# Reading an antibody interface with methionine sulfoxide reductase

Target, a Vibrionaceae peptide-methionine (S)-S-oxide reductase: MYLAVSGTCYWCMEAIFNALKGVSNVEQGFLVTEDRKHVEAVLFRIDEEEISLEDVIRVHLDSHACTSNHSFRESYPSAVYPTNTAHIDKCSKALESAASDYVKPVVTQVAPMVAFYPTPARQQNYFWRNPAKPFCRRVIAPKMDVLKELYPQLLSRNAFAYLSGETA

Starting antibody Fv: VH: EVQLVESGGSVVQPGRALRLSCAASGIISSDLYMYWVRQAPGKGLEWLGYIMKGRDSPYYADSVKGRFTISRDNSKNTLYLQMNSLRIEDTAVYYCAKAVKSDNSLQFAAAVWGQGTTVTVSS VL: QSVLTQPRSVSGSPGQSVTISCTGTSSDVGGDSPVSWYQQHPGKAPKFMIYDDSERVSGVPDRFSGSKSGNTASLIISGLQAEDEADYYCSSTGPNFRLVFGGGTQLTVL

In silico complex, binder last:
Amino acid sequence: MYLAVSGTCYWCMEAIFNALKGVSNVEQGFLVTEDRKHVEAVLFRIDEEEISLEDVIRVHLDSHACTSNHSFRESYPSAVYPTNTAHIDKCSKALESAASDYVKPVVTQVAPMVAFYPTPARQQNYFWRNPAKPFCRRVIAPKMDVLKELYPQLLSRNAFAYLSGETA
Amino acid sequence: EVQLVESGGSVVQPGRALRLSCAASGIISSDLYMYWVRQAPGKGLEWLGYIMKGRDSPYYADSVKGRFTISRDNSKNTLYLQMNSLRIEDTAVYYCAKAVKSDNSLQFAAAVWGQGTTVTVSS
Amino acid sequence: QSVLTQPRSVSGSPGQSVTISCTGTSSDVGGDSPVSWYQQHPGKAPKFMIYDDSERVSGVPDRFSGSKSGNTASLIISGLQAEDEADYYCSSTGPNFRLVFGGGTQLTVL
């Protein structure tokens, strides 16, 4: 099953979803919404035998300020985009279930997508290619620490080892 | 919207076992963050433990570790508290509670509470 | 036991204000950890009132407010009413995501 998400910068989301077991083919890029806006997003494949759709959506909610209509929401809408419209109801049910863990209602929506344009291959996998970059240390690494604290069993073996300070 | 109902409370003798249930209804996350909390007569609230899918096992308060077991059946939206080797000091009203979080994902609160079930341990 | 310290009791007359304190530490439970507040009437389950130190749960009257300074959180109840007579508990998240309660404060409305 293929899914795209938006809500924060695609470098942050790319790093998070590349860390999950059962998630593959993660691409950062620009998603075209039905109203023809181009938004930062990541697109990826889910192996539902390894990770549930609800857990993927839960990680998405925890990756950004999902209860806030802050001023950046026009540039970074909080949304889940199934590539197959037959999955909209399944995603909406999973979102509703995951959102029940929040004190405030989430602003996250399930929406259709028109197209997805990945960035050039040399720009892909921004965090995992060089986590020592200033943006990676200051902005992305704290988000990865939260992911490890909340969902250690959702991480791939390599991601868990790295975030725990283990060397290969 | 989420409603919790505890059951299984009774009068039992010291050394016996008892199993409590917490049935959840409404919109329920499959990764249900749930607490057990008890309150002895005239005393304050005592957190007993939690379960969440995102961790490998339940976590217990020291006062009950090794005697109580928390488990859940997601197909029934039901949380269980198995209490073994009961003592007189385990006499309390037992609550289950649903945990919620703010945007600070490392911090939790008990947002929804059941009405409680009473356990009396008496010889 | 509880690592959050509350006064055993406080009292006030109708229309007055009272403050209930909740003191923890900066190392393992209190300090920078967000604090929640619960109200419990006799024979009833606790009711979720305040979260994130100062945010009111939907439906909670605005005479209930929360604040935090250093390792001490405060629940402030202004314009006391008879129905505010209850026990009040603070809580925070401790190590390993455990929930830690204060000892509780009995509010008497005179």
């Amino acid at each position: 099953m293929y899914l795209a998400v938006s809500g924060t910068c695609y470098w942050c989301m790319e790093a998070i979803f590349n860390a999950l077991k059962g998630v593959s083919n993660v691409e950062q890029g620009f998603l075209v919404t039905e109203d023809r806006k181009h938004v930062e997003a990541v697109l990826f494949r889910i192996d539902e035998e390894e990770i549930s759709l609800e857990d993927v959506i839960r990680v998405h909610l925890d990756s950004h300020a999902c209860t806030s209509n802050h001023s950046f929401r026009e540039s970074y809408p909080s949304a889940v985009y199934p590539t197959n419209t037959a999955h909209i109801d399944k995603c909406s049910k999973a979102l509703e279930s995951a959102a029940s863990d929040y004190v405030k209602p989430v602003v996250t929506q399930v929406a259709p997508m028109v197209a997805f344009y990945p960035t050039p291959a040399r720009q892909q996998n921004y965090f995992w290619r060089n986590p020592a970059k200033p943006f990676c240390r200051r902005v992305i690494a704290p988000k990865m620490d939260v992911l490890k604290e909340l969902y250690p069993q959702l991480l791939s073996r390599n991601a868990f080892a790295y975030l725990s300070g283990e060397t290969a | 919207e989420v409603q919790l109902v505890e059951s299984g409370g009774s009068v039992v003798q010291p050394g016996r076992a008892l199993r409590l249930s917490c049935a959840a209804s409404g919109i329920i996350s499959s990764d249900l963050y749930m607490y057990w909390v008890r309150q002895a007569p005239g005393k304050g609230l005592e957190w007993l433990g939690y379960i969440m899918k995102g961790r490998d096992s339940p976590y217990y308060a020291d006062s009950v570790k090794g005697r109580f077991t928390i488990s859940r059946d997601n197909s029934k939206n039901t949380l269980y508290l198995q209490m073994n080797s009961l003592r007189i000091e385990d006499t309390a009203v037992y609550y289950c509670a649903k945990a919620v979080k703010s945007d600070n994902s490392l911090q939790f609160a008990a947002a929804v509470w059941g009405q409680g079930t009473t356990v009396t341990v008496s010889s | 036991q509880s690592v959050l310290t509350q006064p055993r009791s406080v009292s006030g007359s109708p229309g007055q204000s009272v403050t209930i304190s909740c003191t923890g530490t900066s190392s393992d439970v209190g300090g920078d950890s967000p604090v929640s507040w619960y109200q419990q009437h006799p024979g009833k389950a606790p009711k979720f009132m305040i979260y994130d130190d100062s945010e009111r749960v939907s439906g909670v009257p605005d005479r209930f407010s929360g604040s935090k300074s250093g390792n001490t959180a405060s629940l402030i109840i202004s314009g006391l009413q008879a129905e505010d007579e209850a026990d009040y508990y603070c809580s925070s998240t401790g190590p390993n995501f455990r929930l830690v309660f204060g000892g509780g404060t009995q509010l008497t409305v005179l």

The target site comprised a charged helix (Glu54, Asp55, Arg58, Asp62) and its following loop, the stretch from Glu96 to Lys104, and a partly hydrophobic patch from Val146 to Leu154. All structures and binding changes here were computed, not measured.

Binder residues are marked heavy or light; unmarked residues are the target's. Numbering is sequential along each chain, not Kabat.

## Light framework and heavy loops

The first mutant carried light Y51W, in the framework. The starting design had no reliable pose, so the tyrosine's partners were unknown. The mutation rendered the binder less potent in the prediction. The pose stayed uncertain and offered no explanation.

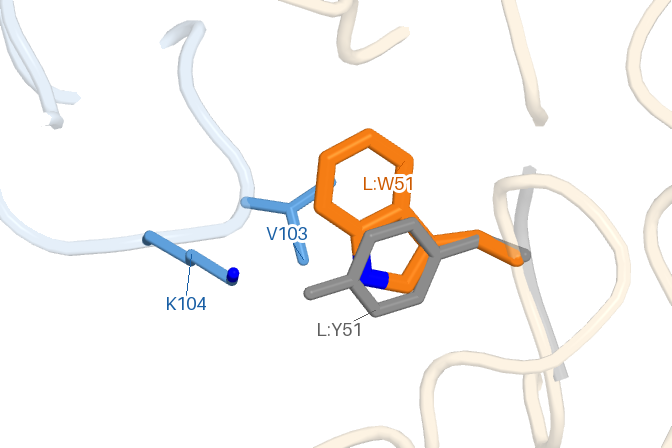
Light Y51W near Val103 and Lys104, with the old side chain gray, the new one orange and target residues blue. These views use one predicted model apiece and draw its polar contacts as dashes; the text counts only contacts that most of the models share.

Heavy I28R (CDR-H1) and heavy F108V (CDR-H3) came together, again with the old contacts unknown. With both included, the binder was expected to underperform the incumbent. It still could not be placed reliably, and neither mutation could be blamed alone.

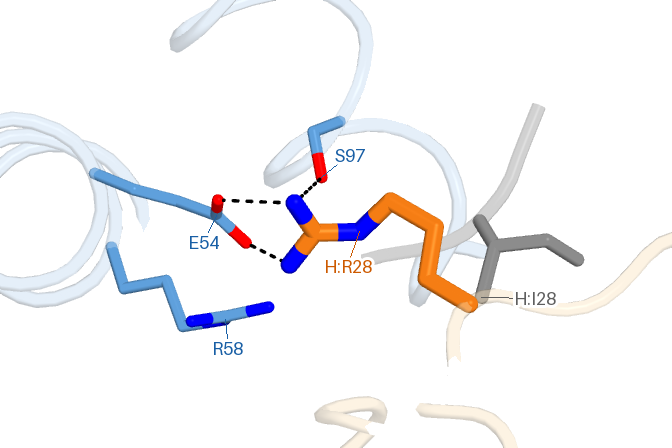
Heavy I28R near Glu54, Arg58 and Ser97.

Heavy N104P replaced a CDR-H3 asparagine with no known partners. The prediction: a better binder, and the new incumbent. A pose now emerged, although the proline made no consistent contact. It may have helped by restricting the loop's backbone.

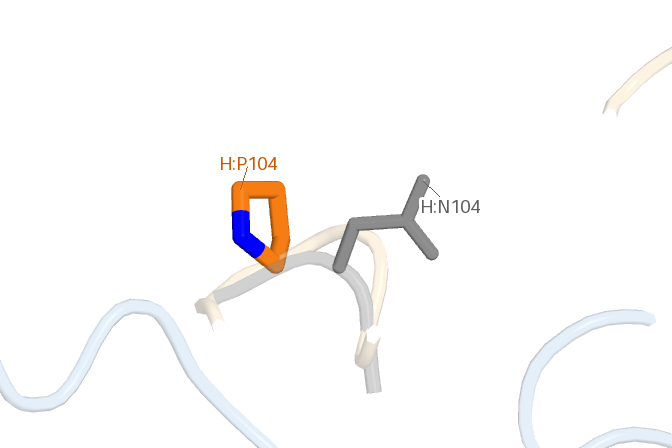
Heavy N104P, with no target residue close enough to draw.

## Around Asp101 and Arg58

Heavy Y33E replaced a CDR-H1 tyrosine resting on Asp101. Judged against the incumbent, it conferred essentially no change in predicted binding and was dropped. The glutamate sat near the like-charged Asp101, while heavy Ile28 took over from heavy Ile27 against Glu96. These and other shifts may have canceled out.

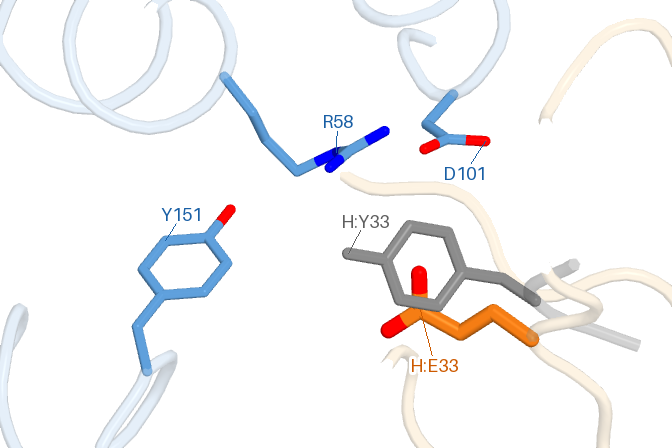
Heavy Y33E near Arg58, Asp101 and Tyr151.

Heavy K98G removed a CDR-H3 lysine that salt-bridged Asp101 and hydrogen-bonded to the Ser100 backbone. For modelled binding, this was very harmful, and the pose became unreliable. Glycine could supply neither side-chain interaction and probably loosened the loop's base too.

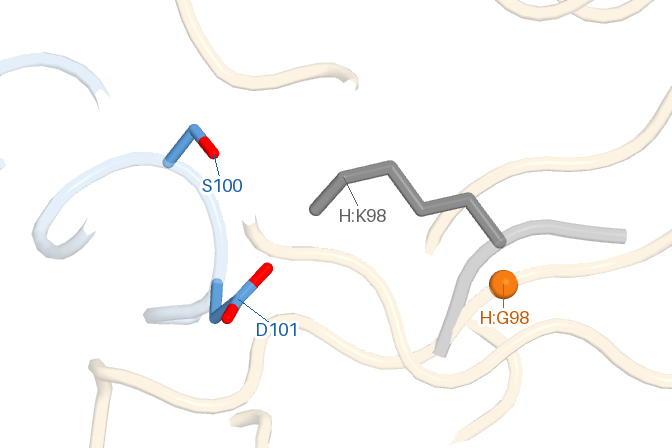
Heavy K98G laid onto the earlier pose, beside Ser100 and Asp101.

Heavy G54F changed a CDR-H2 glycine with no lasting contact. It made the binder more potent in the model and was kept. The ring lay against Asp55, Arg58, Tyr151 and Leu154, and heavy Asp56 gained a hydrogen bond to Gln153. Filling this space likely outweighed losing the bond from heavy Lys98 to Ser100.

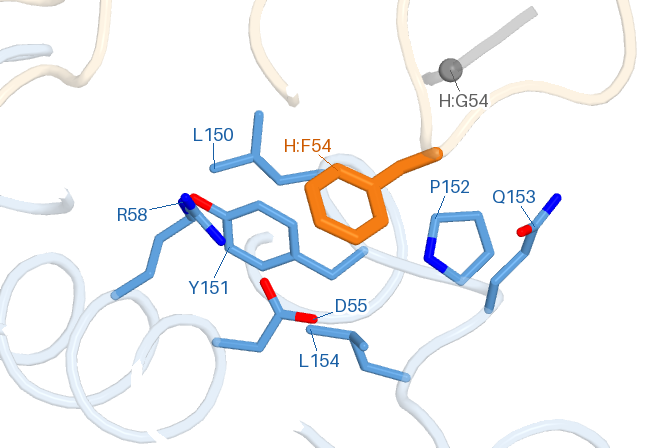
Heavy G54F among Asp55, Arg58, Tyr151 and Leu154, with the old binder laid onto the new pose.

Heavy D31Y replaced a CDR-H1 aspartate that salt-bridged Arg58 but sat near the acidic Glu54. With this mutation, the binder was predicted to fall far behind the incumbent. No dependable pose remained; perhaps the bulky ring did not fit.

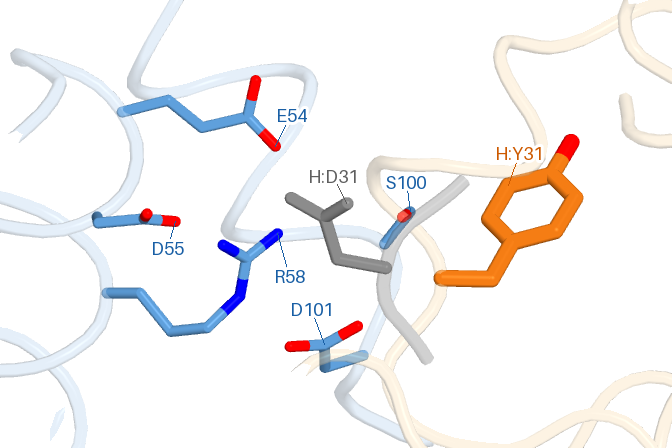
Heavy D31Y near Glu54, Arg58 and Asp101.

Heavy D31P replaced the same aspartate, alongside heavy A109S at a CDR-H3 position without steady contacts. The computed result: a better binder, so both were carried forward. The proline only grazed Asp101, the serine found no partner, and heavy Phe54 gained a backbone-to-backbone hydrogen bond with Gln153. The aspartate's bridge to Arg58 vanished, as did the one from heavy Lys98 to Asp101, so neither seemed essential. Reduced repulsion or a better loop shape might explain the gain, but the credit belonged to the pair.

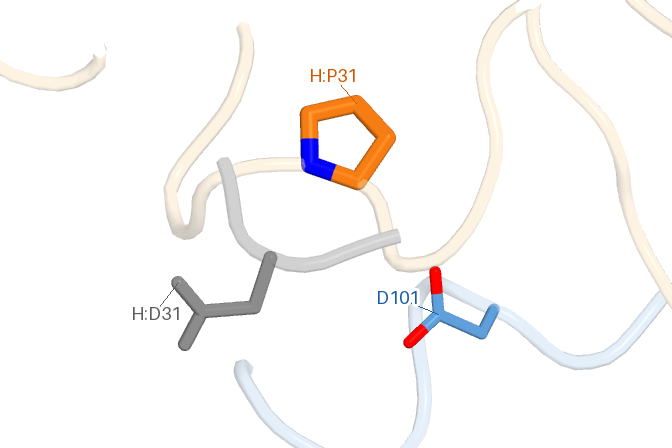
Heavy D31P beside Asp101, with the old binder laid onto the new pose.

## From the Glu96 helix to Tyr151

Heavy V100Y enlarged a CDR-H3 valine that touched Asp101 and Val103. Relative to the incumbent, it conferred diminished predicted binding. The tyrosine kept those partners and added Tyr102, but heavy Ser29 lost its hydrogen bond to Arg58. The larger ring may have shifted the neighboring loop unfavorably.

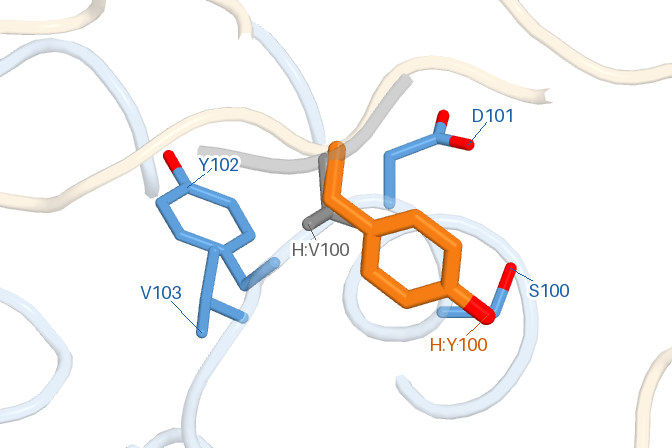
Heavy V100Y near Asp101, Tyr102 and Val103.

Heavy L32M altered a CDR-H1 leucine whose backbone hydrogen-bonded to Asp101. For computed binding, it was harmful. Methionine retained that bond and reached Tyr151, while heavy Phe108 came off Leu150. Contacts gained elsewhere apparently did not compensate, suggesting that leucine's shorter, branched shape fitted better.

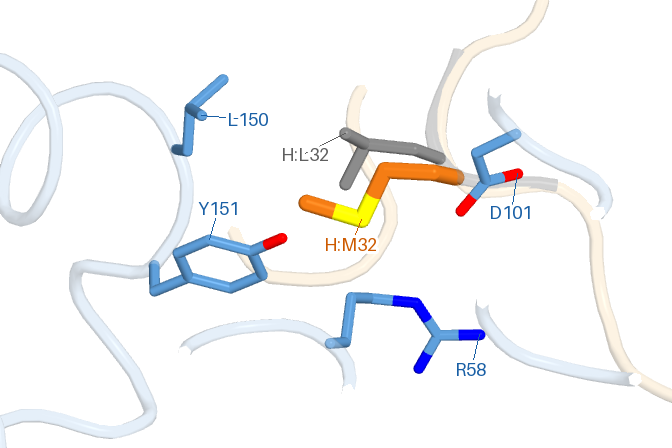
Heavy L32M near Asp101, Leu150 and Tyr151.

Heavy L32Y put a ring in place of that same leucine. It left the binder less potent in the prediction. The tyrosine leaned on Arg58 and Tyr151, but the backbone bond to Asp101 disappeared, along with those from heavy Ser29 to Glu54 and Arg58 and from heavy Phe54 to Gln153. Extra reach again seemed to disturb the surroundings.

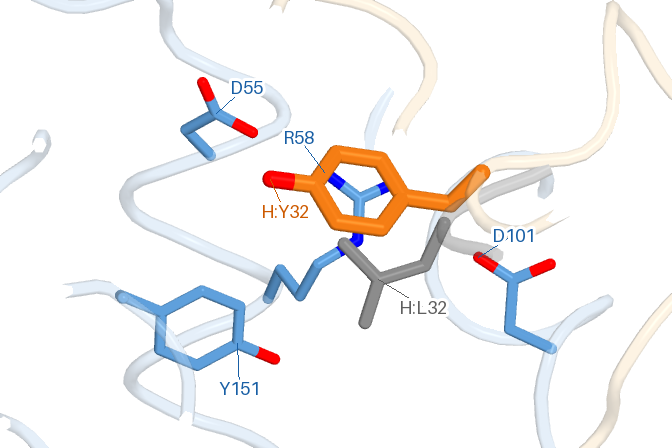
Heavy L32Y near Arg58, Asp101 and Tyr151, with the old binder laid onto the new pose.

Heavy I28V shortened an isoleucine lying against Glu96 and Ser97, while heavy A99V enlarged an alanine that brushed Asp101. As long as both were present, the binder was expected to trail the incumbent badly. Heavy Val28 kept only Ser97, and heavy Val99 had no stable contact. These small losses did not explain so large a drop, and neither mutation was tested alone.

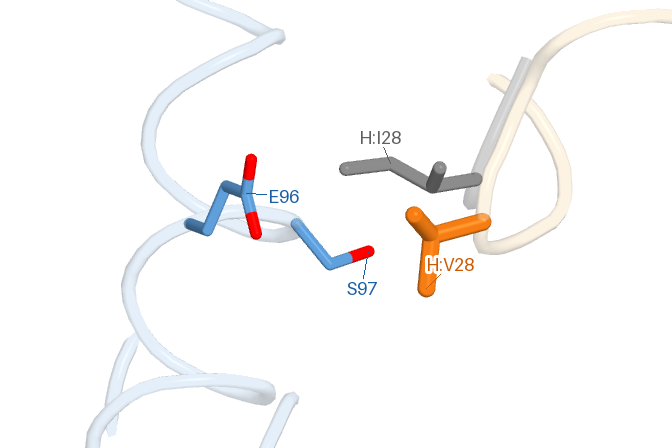
Heavy I28V beside Glu96 and Ser97.

## The charged helix

Heavy K101R exchanged a CDR-H3 lysine that salt-bridged Asp62, touched Tyr102 and paired its backbone with those of Asp101 and Val103. The modelled outcome: a better binder, which became the incumbent. Arginine preserved all of this and added packing against Asp101, plausibly through its broad guanidinium group. Heavy Leu32 also reached Leu150, and heavy Pro104 met Cys66.

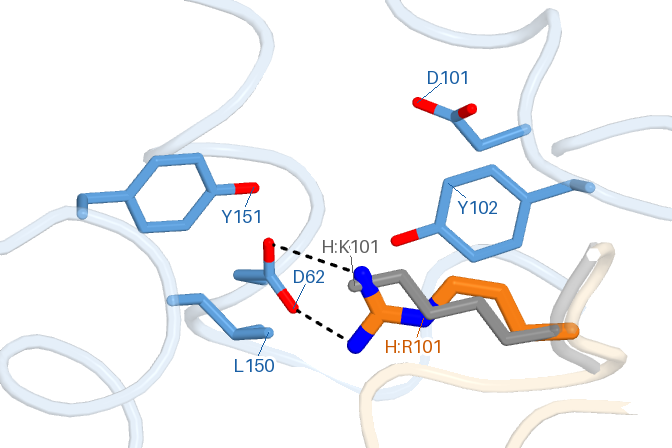
Heavy K101R near Asp62, Asp101 and Tyr102.

Heavy L32Y returned together with heavy F54K. The leucine had contacted Asp101 and Leu150; the phenylalanine had engaged Asp55, Arg58, Tyr151, Gln153 and Leu154. Against the incumbent, the pair conferred greatly diminished predicted binding. Heavy Tyr32 again met Arg58 and Tyr151, while heavy Lys54 made only a salt bridge to Asp55. Lost aromatic packing probably added to the tyrosine's cost, although the lysine's share was not isolated.

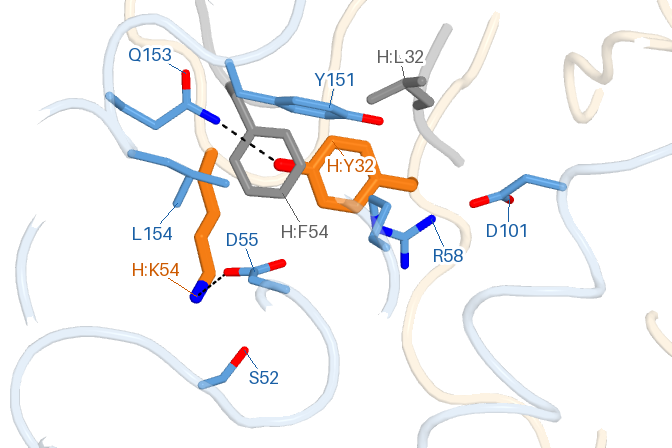
Heavy F54K and heavy L32Y near Asp55, Arg58, Asp101 and Tyr151.

## Around Leu150 and Val103

Heavy Y33L replaced a tyrosine that by now rested on Leu150. For predicted binding, it was strongly beneficial and was kept. The leucine had no persistent contact itself, but light Phe97 reached Leu150, and heavy Leu32 moved its packing from Leu150 to Asp101. Removing the ring may have let its neighbors settle, though the contacts hardly explained the size of the gain.

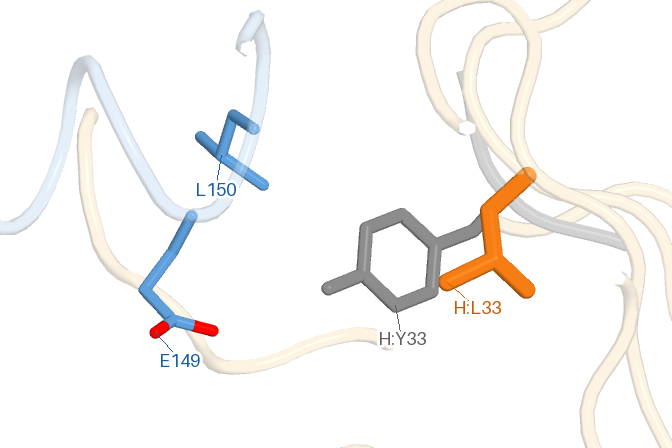
Heavy Y33L near Glu149 and Leu150.

Light Y51L trimmed the framework tyrosine, now lying against Val103. It rendered the binder about equally potent in the model, so the incumbent stayed. Leucine only skimmed Val103, but Lys104 gained a salt bridge with light Glu55 and contact with heavy Ser102, possibly offsetting the loss.

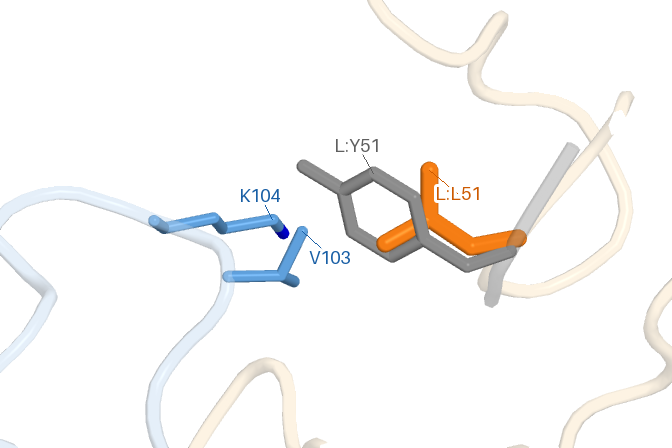
Light Y51L beside Val103 and Lys104.

## The whole interface

The best design carried heavy D31P, Y33L, G54F, K101R, N104P and A109S. It had a confidently modelled interface and was predicted to bind far better than the start.

Its sequence: VH: EVQLVESGGSVVQPGRALRLSCAASGIISSPLLMYWVRQAPGKGLEWLGYIMKFRDSPYYADSVKGRFTISRDNSKNTLYLQMNSLRIEDTAVYYCAKAVRSDPSLQFSAAVWGQGTTVTVSS VL: QSVLTQPRSVSGSPGQSVTISCTGTSSDVGGDSPVSWYQQHPGKAPKFMIYDDSERVSGVPDRFSGSKSGNTASLIISGLQAEDEADYYCSSTGPNFRLVFGGGTQLTVL

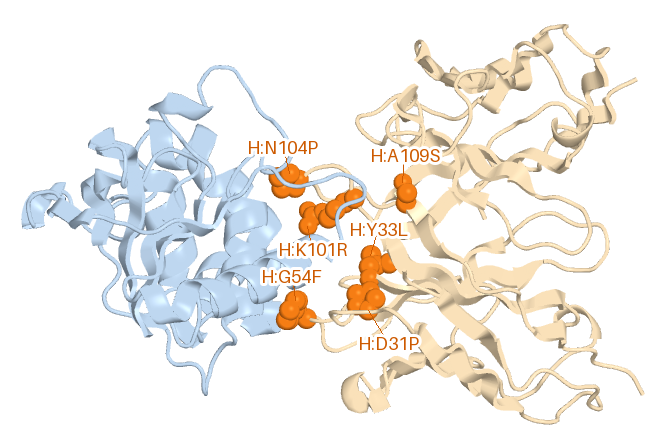
The final complex, with the target pale blue, the binder pale orange and side chains differing from the start as orange spheres.

The predictions favored an aromatic ring at heavy 54, between the Arg58 helix and Tyr151, and arginine at heavy 101, bridging to Asp62 while its backbone paired with Asp101 and Val103. They also favored keeping heavy Lys98 by Ser100. Around these, heavy Ser29 hydrogen-bonded to Glu54 and Arg58, and heavy Met52, heavy Leu106, heavy Phe108 and light Phe97 gave Leu150 a hydrophobic cover.

Elsewhere, the preference was for modest aliphatic side chains (leucine at heavy 32 and 33, valine at heavy 100) and for proline at heavy 104 and heavy 31, the latter tested only with heavy Ser109. The changes to avoid were tyrosine at heavy 31, 32 or 100, methionine at heavy 32, glycine at heavy 98, tryptophan at light 51 and probably lysine at heavy 54. A new contact often failed to improve predicted binding when it cost the neighbors theirs.